Designing a nanobody against RimM, one mutant at a time

The chemical problem at this site on ribosome maturation factor RimM is its mixed surface. Leucine, isoleucine, proline and aromatic side chains lie among glutamates, lysine and arginine, so a binder has to cover the greasy parts without burying a charge that has no partner. All structures here are computed, and each effect comes from how a modelled interface is rated, with nothing measured.

Target: MEKDMEKLRLGKVTAAVGLKGELRVYPYTDYKEKFEEIDYVLIDERRFPIEKVRYMKDMAVLKLSGIDDRTGAEGYKGKELFIFRKDAPPLPEDTYYVKYLIGLDVLDEEGKRVGRLKEVMLYEAHDIYMIEPDDGEKPFPVPAVEEFIKEVDLEKKVIIVRLIEGLREL

Starting nanobody: EVQLVESGGGLVQPGGSLRLSCAASGGTLNDGIGGWFRQAPGKEREFVAAIMSIIGRTAYADSVKGRFTISADNSKNTAYLQMNSLKPEDTAVYYCAKMNGDDGRDWGQGTLVTVSS

Predicted structure:
């Protein structure tokens, strides 16, 4: 199905490592320490099987098939890594892929519809959910923390948020 | 949790200016939404201004837009409300808040602003 052909973002190549074509990768929050559970990555729509994975503090180091020396590896600096959704490992509980959050219906705690989730802005401390209200007003930000995000239900395609005074005007 | 202390209130003439401060301790102010509210005698507490400093966004009640400015100094864990062109209608106790989820807010104790000739 088309859902199985969707791509999920895994991380970004920050450097070439060593002389044998290894890539240093900054993993995105959703995929910390998950590279050992997958068989390949996509870069620029090309599939690269993973031969070896190791970790250095907050980074992964990958050896990919077909990238065998430092010069080749340096050509991938700055590129993002993806995987098809059907091949992605399961996420921990209460962790969600950003793609499946976009477009969810947003309700307040009383069940009244507010709008839709338009965008997720990624920050180190916490993410920001940008809500597009139904009434045509500008999208407003909600911190993606449990004080504000009360429930995410991907089966019902609903997010329940706590609205506080002033929030919609930000 | 976080403790908030407002300061800077006082008596000022119409047209004057005043700067309120909200010092936070026991937690940070800048990892959420900071806000100012006010309550005049016999009235309900009303929203004045909010700031989400992580993304640099601010919001104001219509009654104060253009006259009041909210800001934050993260190095001092302090939020500010600059109030210009003050009117008698601005007379109230002003409350600083960190607007987080348990019935919304950690509140300060308030600082009185009186605008009177």

Numbering runs sequentially along each chain, with no antibody scheme. Residues discussed below belong to the binder up to position 105 and to the target from 109 onward. The starting design is the current lead until a mutant beats it.

1. Taken as a set, D31E, I33V and R57V appear to disfavor binding strongly in the prediction. The model cannot place this mutant reliably. In the current lead, CDR1's Ile33 rests against target Pro143, Phe148 and Leu170, while Asp31 only grazes His126. Arg57 in CDR2 lies against Leu170 and hydrogen-bonds to its backbone. Either valine could cost packing, but the swaps cannot be separated.

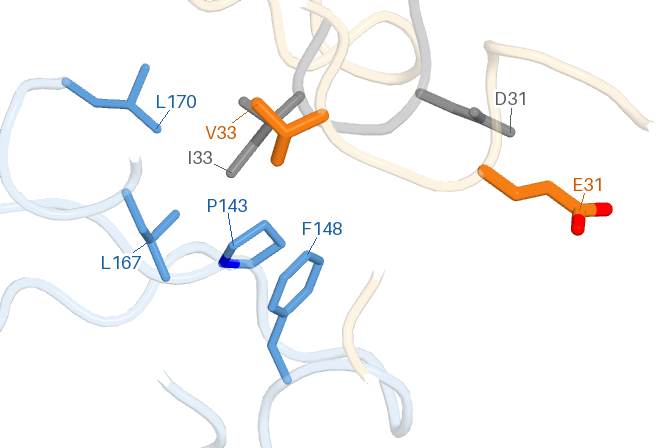
I33V and D31E near target Pro143, Phe148, Leu167 and Leu170, with old side chains gray, new ones orange and target residues blue. Throughout, dashed lines are the polar contacts of just the one model drawn; a bond that most other predictions lack is treated as absent in the text.

2. In the R57L mutant, the predicted interaction is greatly weakened. No dependable complex emerges. Leucine is greasy enough for target Leu170, but its side chain cannot donate a hydrogen bond. Since Leu170 ends the target chain as given, arginine's positive charge may also suit the terminal carboxylate.

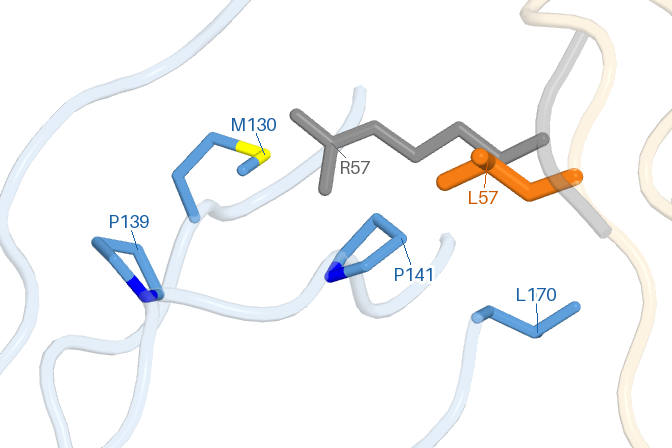
R57L near target Met130, Pro139, Pro141 and Leu170.

3. Next is D31T, A50W and I54L, whose predicted binding is stronger than the current lead's. Ala50 in CDR2 hardly reached target Leu170, whereas Trp50 covers Ile164 and Gly166 and hydrogen-bonds to the Glu165 backbone. Thr31 settles against His126, and Leu54 extends from Tyr123 to Ala125 and His126. The binder's Gly32 gains a backbone hydrogen bond to His126, Ile55 reaches Ile128 and Met99 reaches Phe148, though Met52 leaves Leu170. Broader coverage probably explains the gain, and all three swaps carry forward.

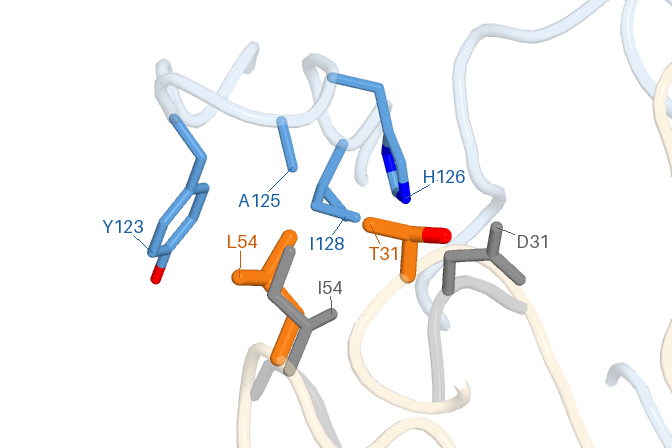
I54L and D31T near target Tyr123, Ala125, His126 and Ile128.

4. With M52L and M99P, the binder is predicted to grip the target better. Leu52 in CDR2 keeps target Pro141 and Pro143 and adds Ile128. Pro99 in CDR3 retains Phe148 and Ile164 but gives up Glu147. Further along, Asn100 gains a backbone hydrogen bond to Arg162, and Asp103 forms a salt bridge with Lys150, despite approaching the like-charged Glu109. Proline may steady the loop, though neither swap is isolated. This mutant becomes the current lead.

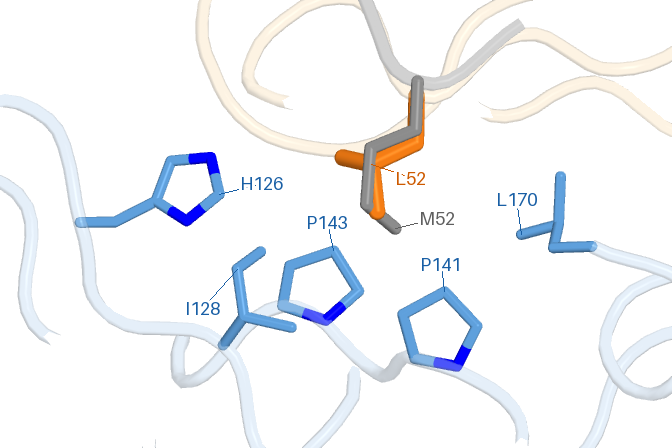
M52L near target His126, Ile128, Pro141, Pro143 and Leu170.

5. According to the prediction, the T31D, P99Y and N100S mutant binds worse than the current lead. Asp31 again only skims target His126. Tyr99 meets the same Phe148 and Ile164 as proline, while Ser100 lacks the backbone bond to Arg162 and just brushes Glu147. The binder's Ile33 also loses Leu170, and Leu52 loses Pro143, suggesting a looser fit overall.

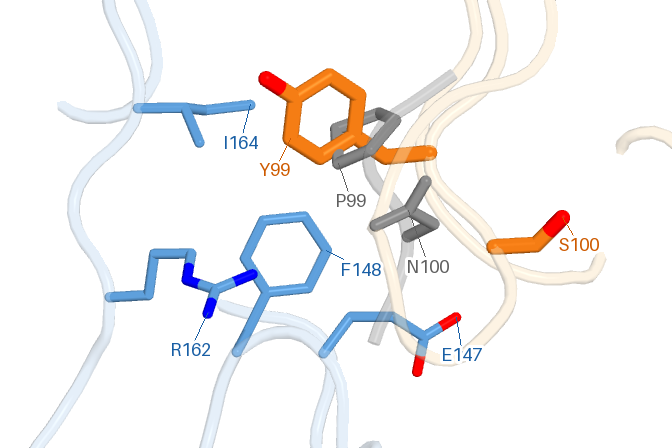
P99Y and N100S near target Glu147, Phe148, Arg162 and Ile164.

6. With G32A, L54I and P99V in place, the modelled binder underperforms the current lead. Ala32 loses glycine's backbone hydrogen bond to target His126, and neighboring Thr31 slips off that residue, perhaps because the methyl group disturbs CDR1. Val99 keeps Phe148 but misses Ile164, and Gly104 loses its backbone bond to Arg162. Ile54 has the same partners as leucine, making it the least obvious culprit.

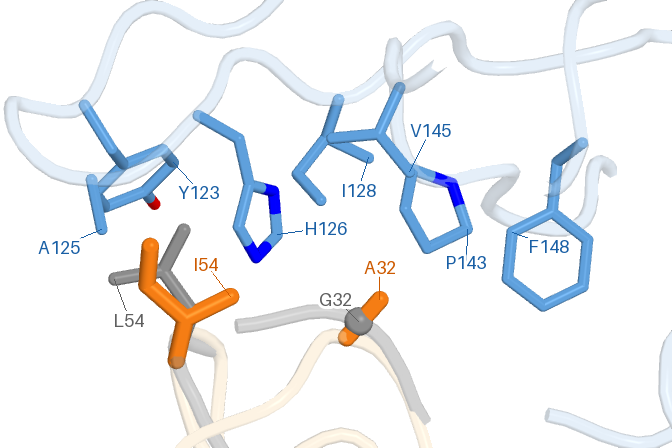
L54I and G32A near target Tyr123, Ala125, His126, Ile128, Pro143 and Phe148.

7. Taken on its own, G101P appears to disfavor predicted binding sharply. Gly101 in CDR3 makes a backbone hydrogen bond to target Lys150, and the mutant has no trustworthy pose to compare. Proline restricts the backbone, which this particular version of the loop may not accommodate.

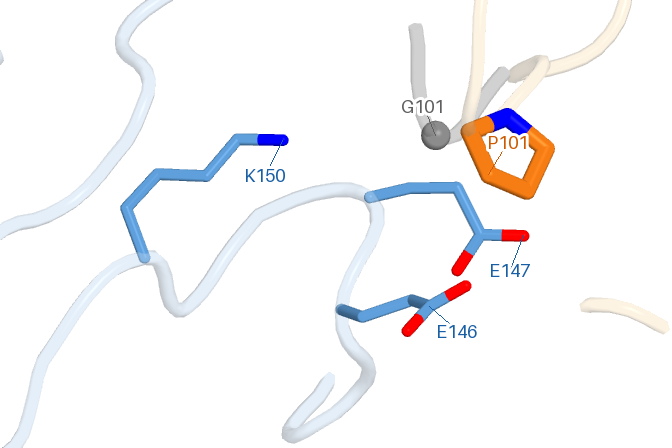
G101P laid onto the earlier design's pose, near target Glu146, Glu147 and Lys150.

8. In the T58Y mutant, the computed interaction is weakened. Both side chains at this CDR2 position merely graze target Glu169 and Leu170, so the ring adds no useful packing. Meanwhile, the binder's Leu52 loses Pro143 and Arg57 loses Pro141, hinting at an indirect cost.

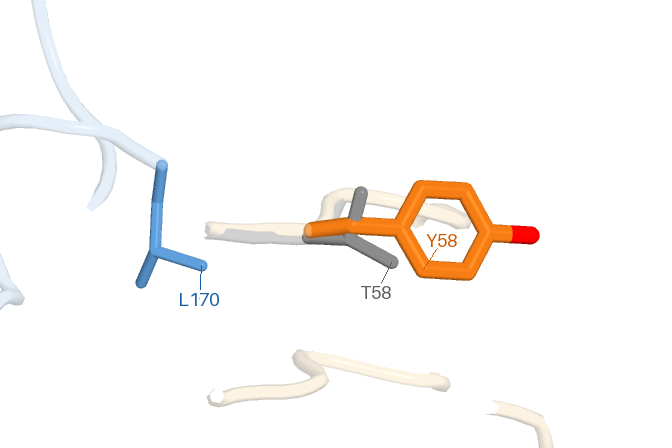
T58Y near target Leu170.

9. For I55L with R57V, predicted binding is far weaker than the current lead's. The complex cannot be modelled with confidence. Ile55 had packed against target Tyr123, Ile128 and Pro141. Removing Arg57 takes a positive charge away from nearby Lys138, but also removes its hydrogen bond to Leu170. Given mutant 2, losing arginine could be explanation enough, leaving Leu55 unjudged.

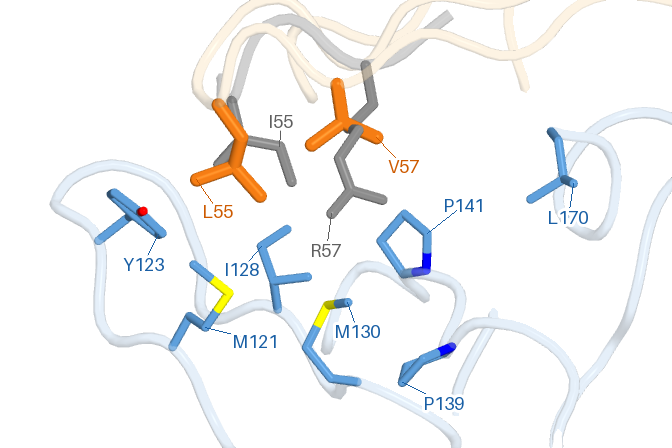
I55L and R57V near target Met121, Tyr123, Ile128, Met130, Pro141 and Leu170.

10. With W50G, T58M and G101H, the binder is expected to grip the target worse. Gly50 gives up tryptophan's cover of target Ile164 and Gly166 and its bond to Glu165. The binder's Ile33 and Ala59 pick up some of that surface, but Leu52 trades Ile128 for Leu170 and Gly32 loses its His126 bond. Met58 stays peripheral and His101 keeps the backbone bond to Lys150, so the missing indole is the likeliest cause.

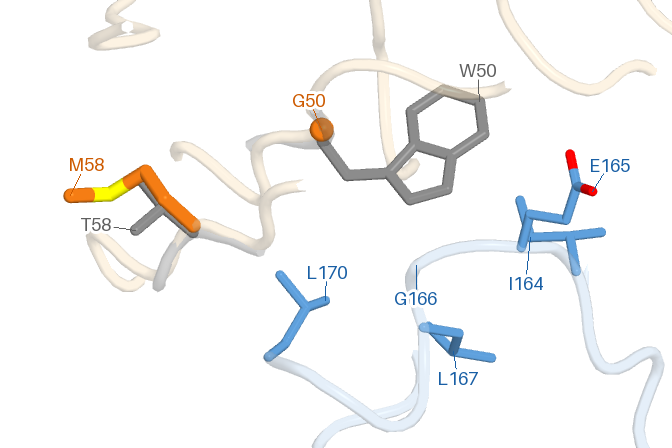
W50G and T58M near target Ile164, Glu165, Gly166, Leu167 and Leu170.

11. According to the prediction, the R105Y mutant binds better than the current lead, and so replaces it. The contacts do not explain why. Tyr105 in CDR3, like arginine before it, only brushes target Arg162 and Ile164, while Arg57 loses Pro141 and Pro99 loses Ile164. Removing a positive charge near Arg162 is one possible benefit.

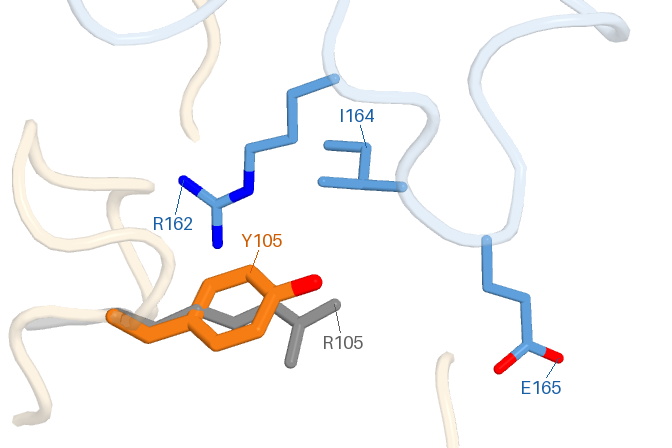
R105Y near target Arg162, Ile164 and Glu165.

12. With G101P and D102R in place, the modelled binder roughly matches the current lead, which stays. Pro101 packs against target Glu146 and Glu147 and keeps the backbone bond to Lys150, presumably through its carbonyl. Neither residue at 102 has a lasting contact. The contrast with mutant 7 suggests that tolerance of proline depends on context, here Arg102, Tyr105 or both.

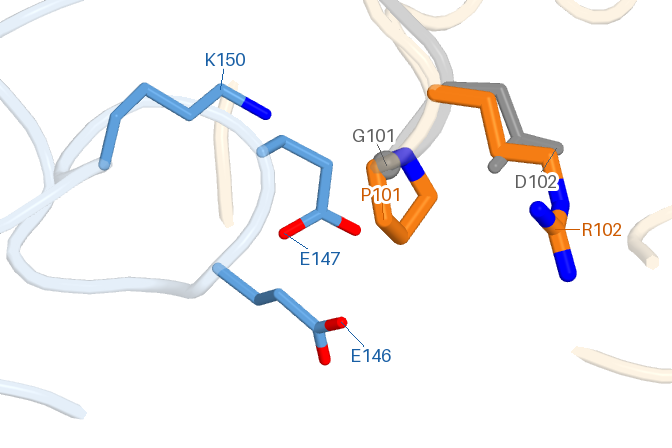
G101P and D102R near target Glu146, Glu147 and Lys150.

13. Taken together, T28S, G101P and D102R appear binding-neutral in the model, so none is kept. The CDR3 contacts repeat those of mutant 12. Position 28 in CDR1 makes no consistent contact as threonine or serine, which fits the lack of effect.

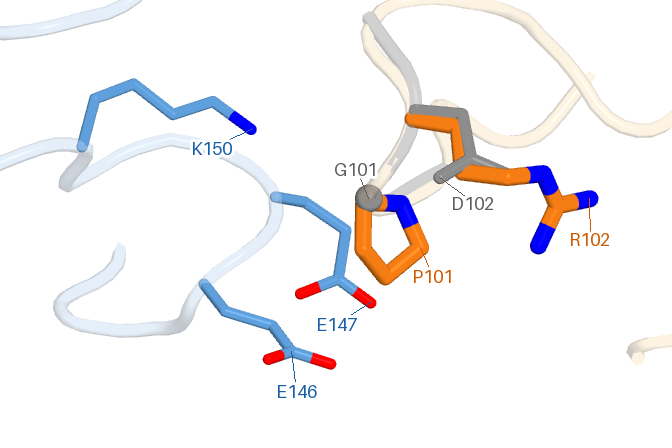
G101P and D102R in this mutant, near target Glu146, Glu147 and Lys150.

14. In the W50Y and G104W mutant, the predicted interaction is much weakened. Tyr50 preserves tryptophan's packing and its hydrogen bond to target Glu165. Trp104 lies against Arg162 and Ile164 but forfeits glycine's backbone bond to Arg162, and both Gly101 and Asp103 lose Lys150. That points to the bulk at 104 disrupting CDR3, although it is not tested alone.

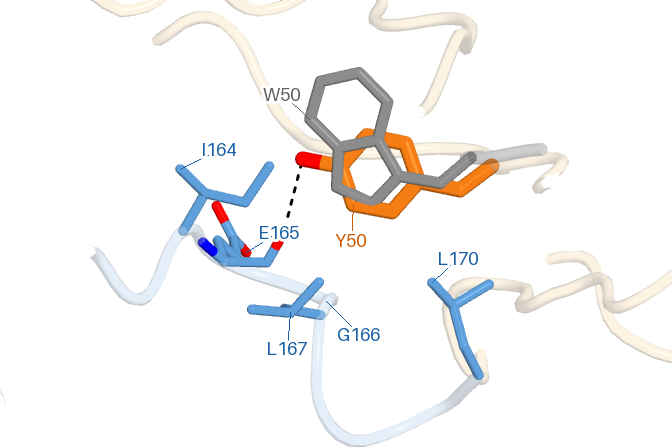
W50Y near target Ile164, Glu165, Gly166, Leu167 and Leu170.

15. For I55T, D103A and Y105F, computed binding falls far below the current lead's. The binder shifts on the target. Smaller, more polar Thr55 leaves the Tyr123, Ile128 and Pro141 patch, and Ala103 has neither the Lys150 salt bridge nor the Arg162 backbone bond. Leu52 loses Pro143 and Leu54 loses Ile128. Phe105 now packs against Ile164, evidently too little to compensate.

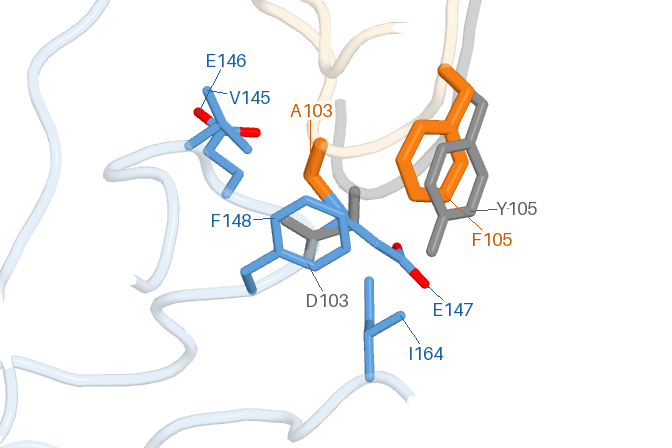
D103A and Y105F near target Val145, Glu146, Glu147, Phe148 and Ile164, with the old binder laid onto the new pose.

16. With R57P, the binder is predicted to grip the target much worse. Pro57 touches target Pro141 but neither packs against nor hydrogen-bonds to Leu170. CDR1 suffers too, as Thr31 and Gly32 lose their contacts with His126 and Ile33 loses Leu170. Arginine seems to help seat the whole binder.

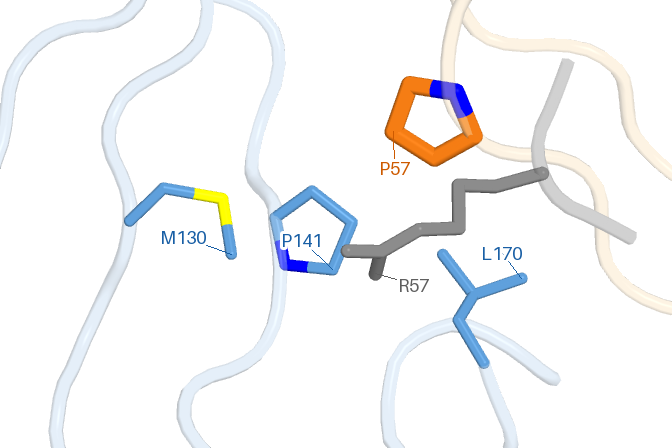
R57P near target Met130, Pro141 and Leu170.

17. According to the prediction, the D103F and Y105M mutant binds far worse than the current lead. It finds no reliable placement. Phenylalanine cannot pair with target Lys150 as Asp103 does, and Tyr105 makes only glancing contact. Losing the salt bridge is a plausible cause, though mutant 11 shows that position 105 can matter too.

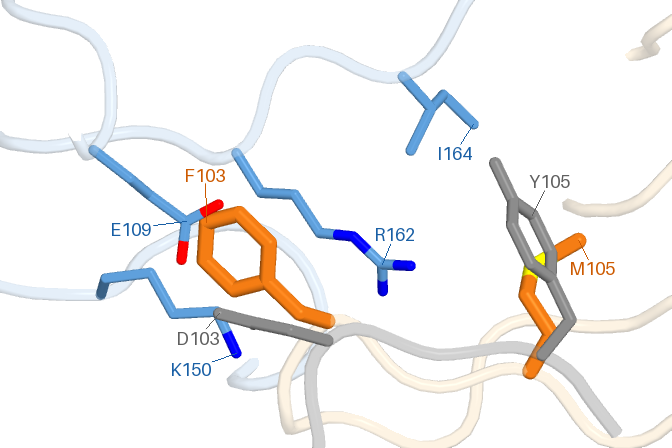
D103F and Y105M laid onto the earlier design's pose, near target Glu109, Lys150, Arg162 and Ile164.

The best design overall is mutant 11, carrying D31T, A50W, M52L, I54L, M99P and R105Y. Its interface is confidently modelled, and it is predicted to bind far better than the starting nanobody.

Final sequence: EVQLVESGGGLVQPGGSLRLSCAASGGTLNTGIGGWFRQAPGKEREFVAWILSLIGRTAYADSVKGRFTISADNSKNTAYLQMNSLKPEDTAVYYCAKPNGDDGYDWGQGTLVTVSS

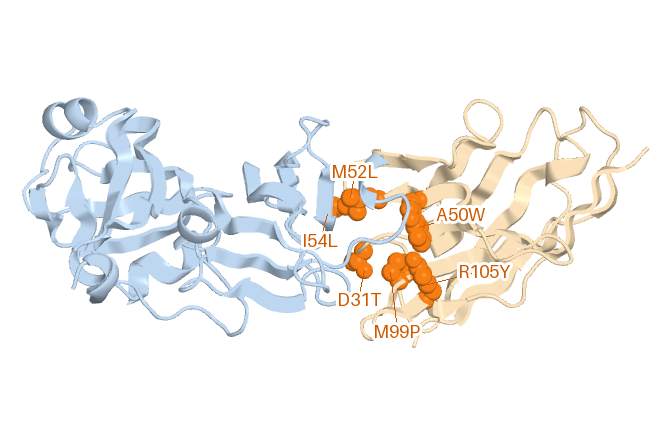
The final complex, with the target pale blue, the binder pale orange and side chains that differ from the start as orange spheres.

So what does this target want? The predictions favor a broad hydrophobic face. Binder Leu52, Leu54 and Ile55 cover the patch around target Tyr123, Ile128, Pro141 and Pro143, while Ile33 and Pro99 meet Phe148. A large aromatic at 50, beside framework Phe47, covers the Ile164 to Gly166 stretch, and Ala59 sits against Glu169 and Leu170.

They also favor specific polar anchors. The best supported is Arg57 at target Leu170, since every replacement tried fares far worse. Thr31 and Gly32 hold His126, and CDR3 engages Lys150 and Arg162 through Asp103 and backbone hydrogen bonds. Tyrosine is preferred to arginine at 105, for uncertain reasons.

The predictions argue against nonpolar residues at 57 and tyrosine at 58, and make proline at 101 risky. With less certainty, because these swaps come in groups, they also discourage shrinking 50 or 55, enlarging Gly32 or Gly104, and removing the acid at 103.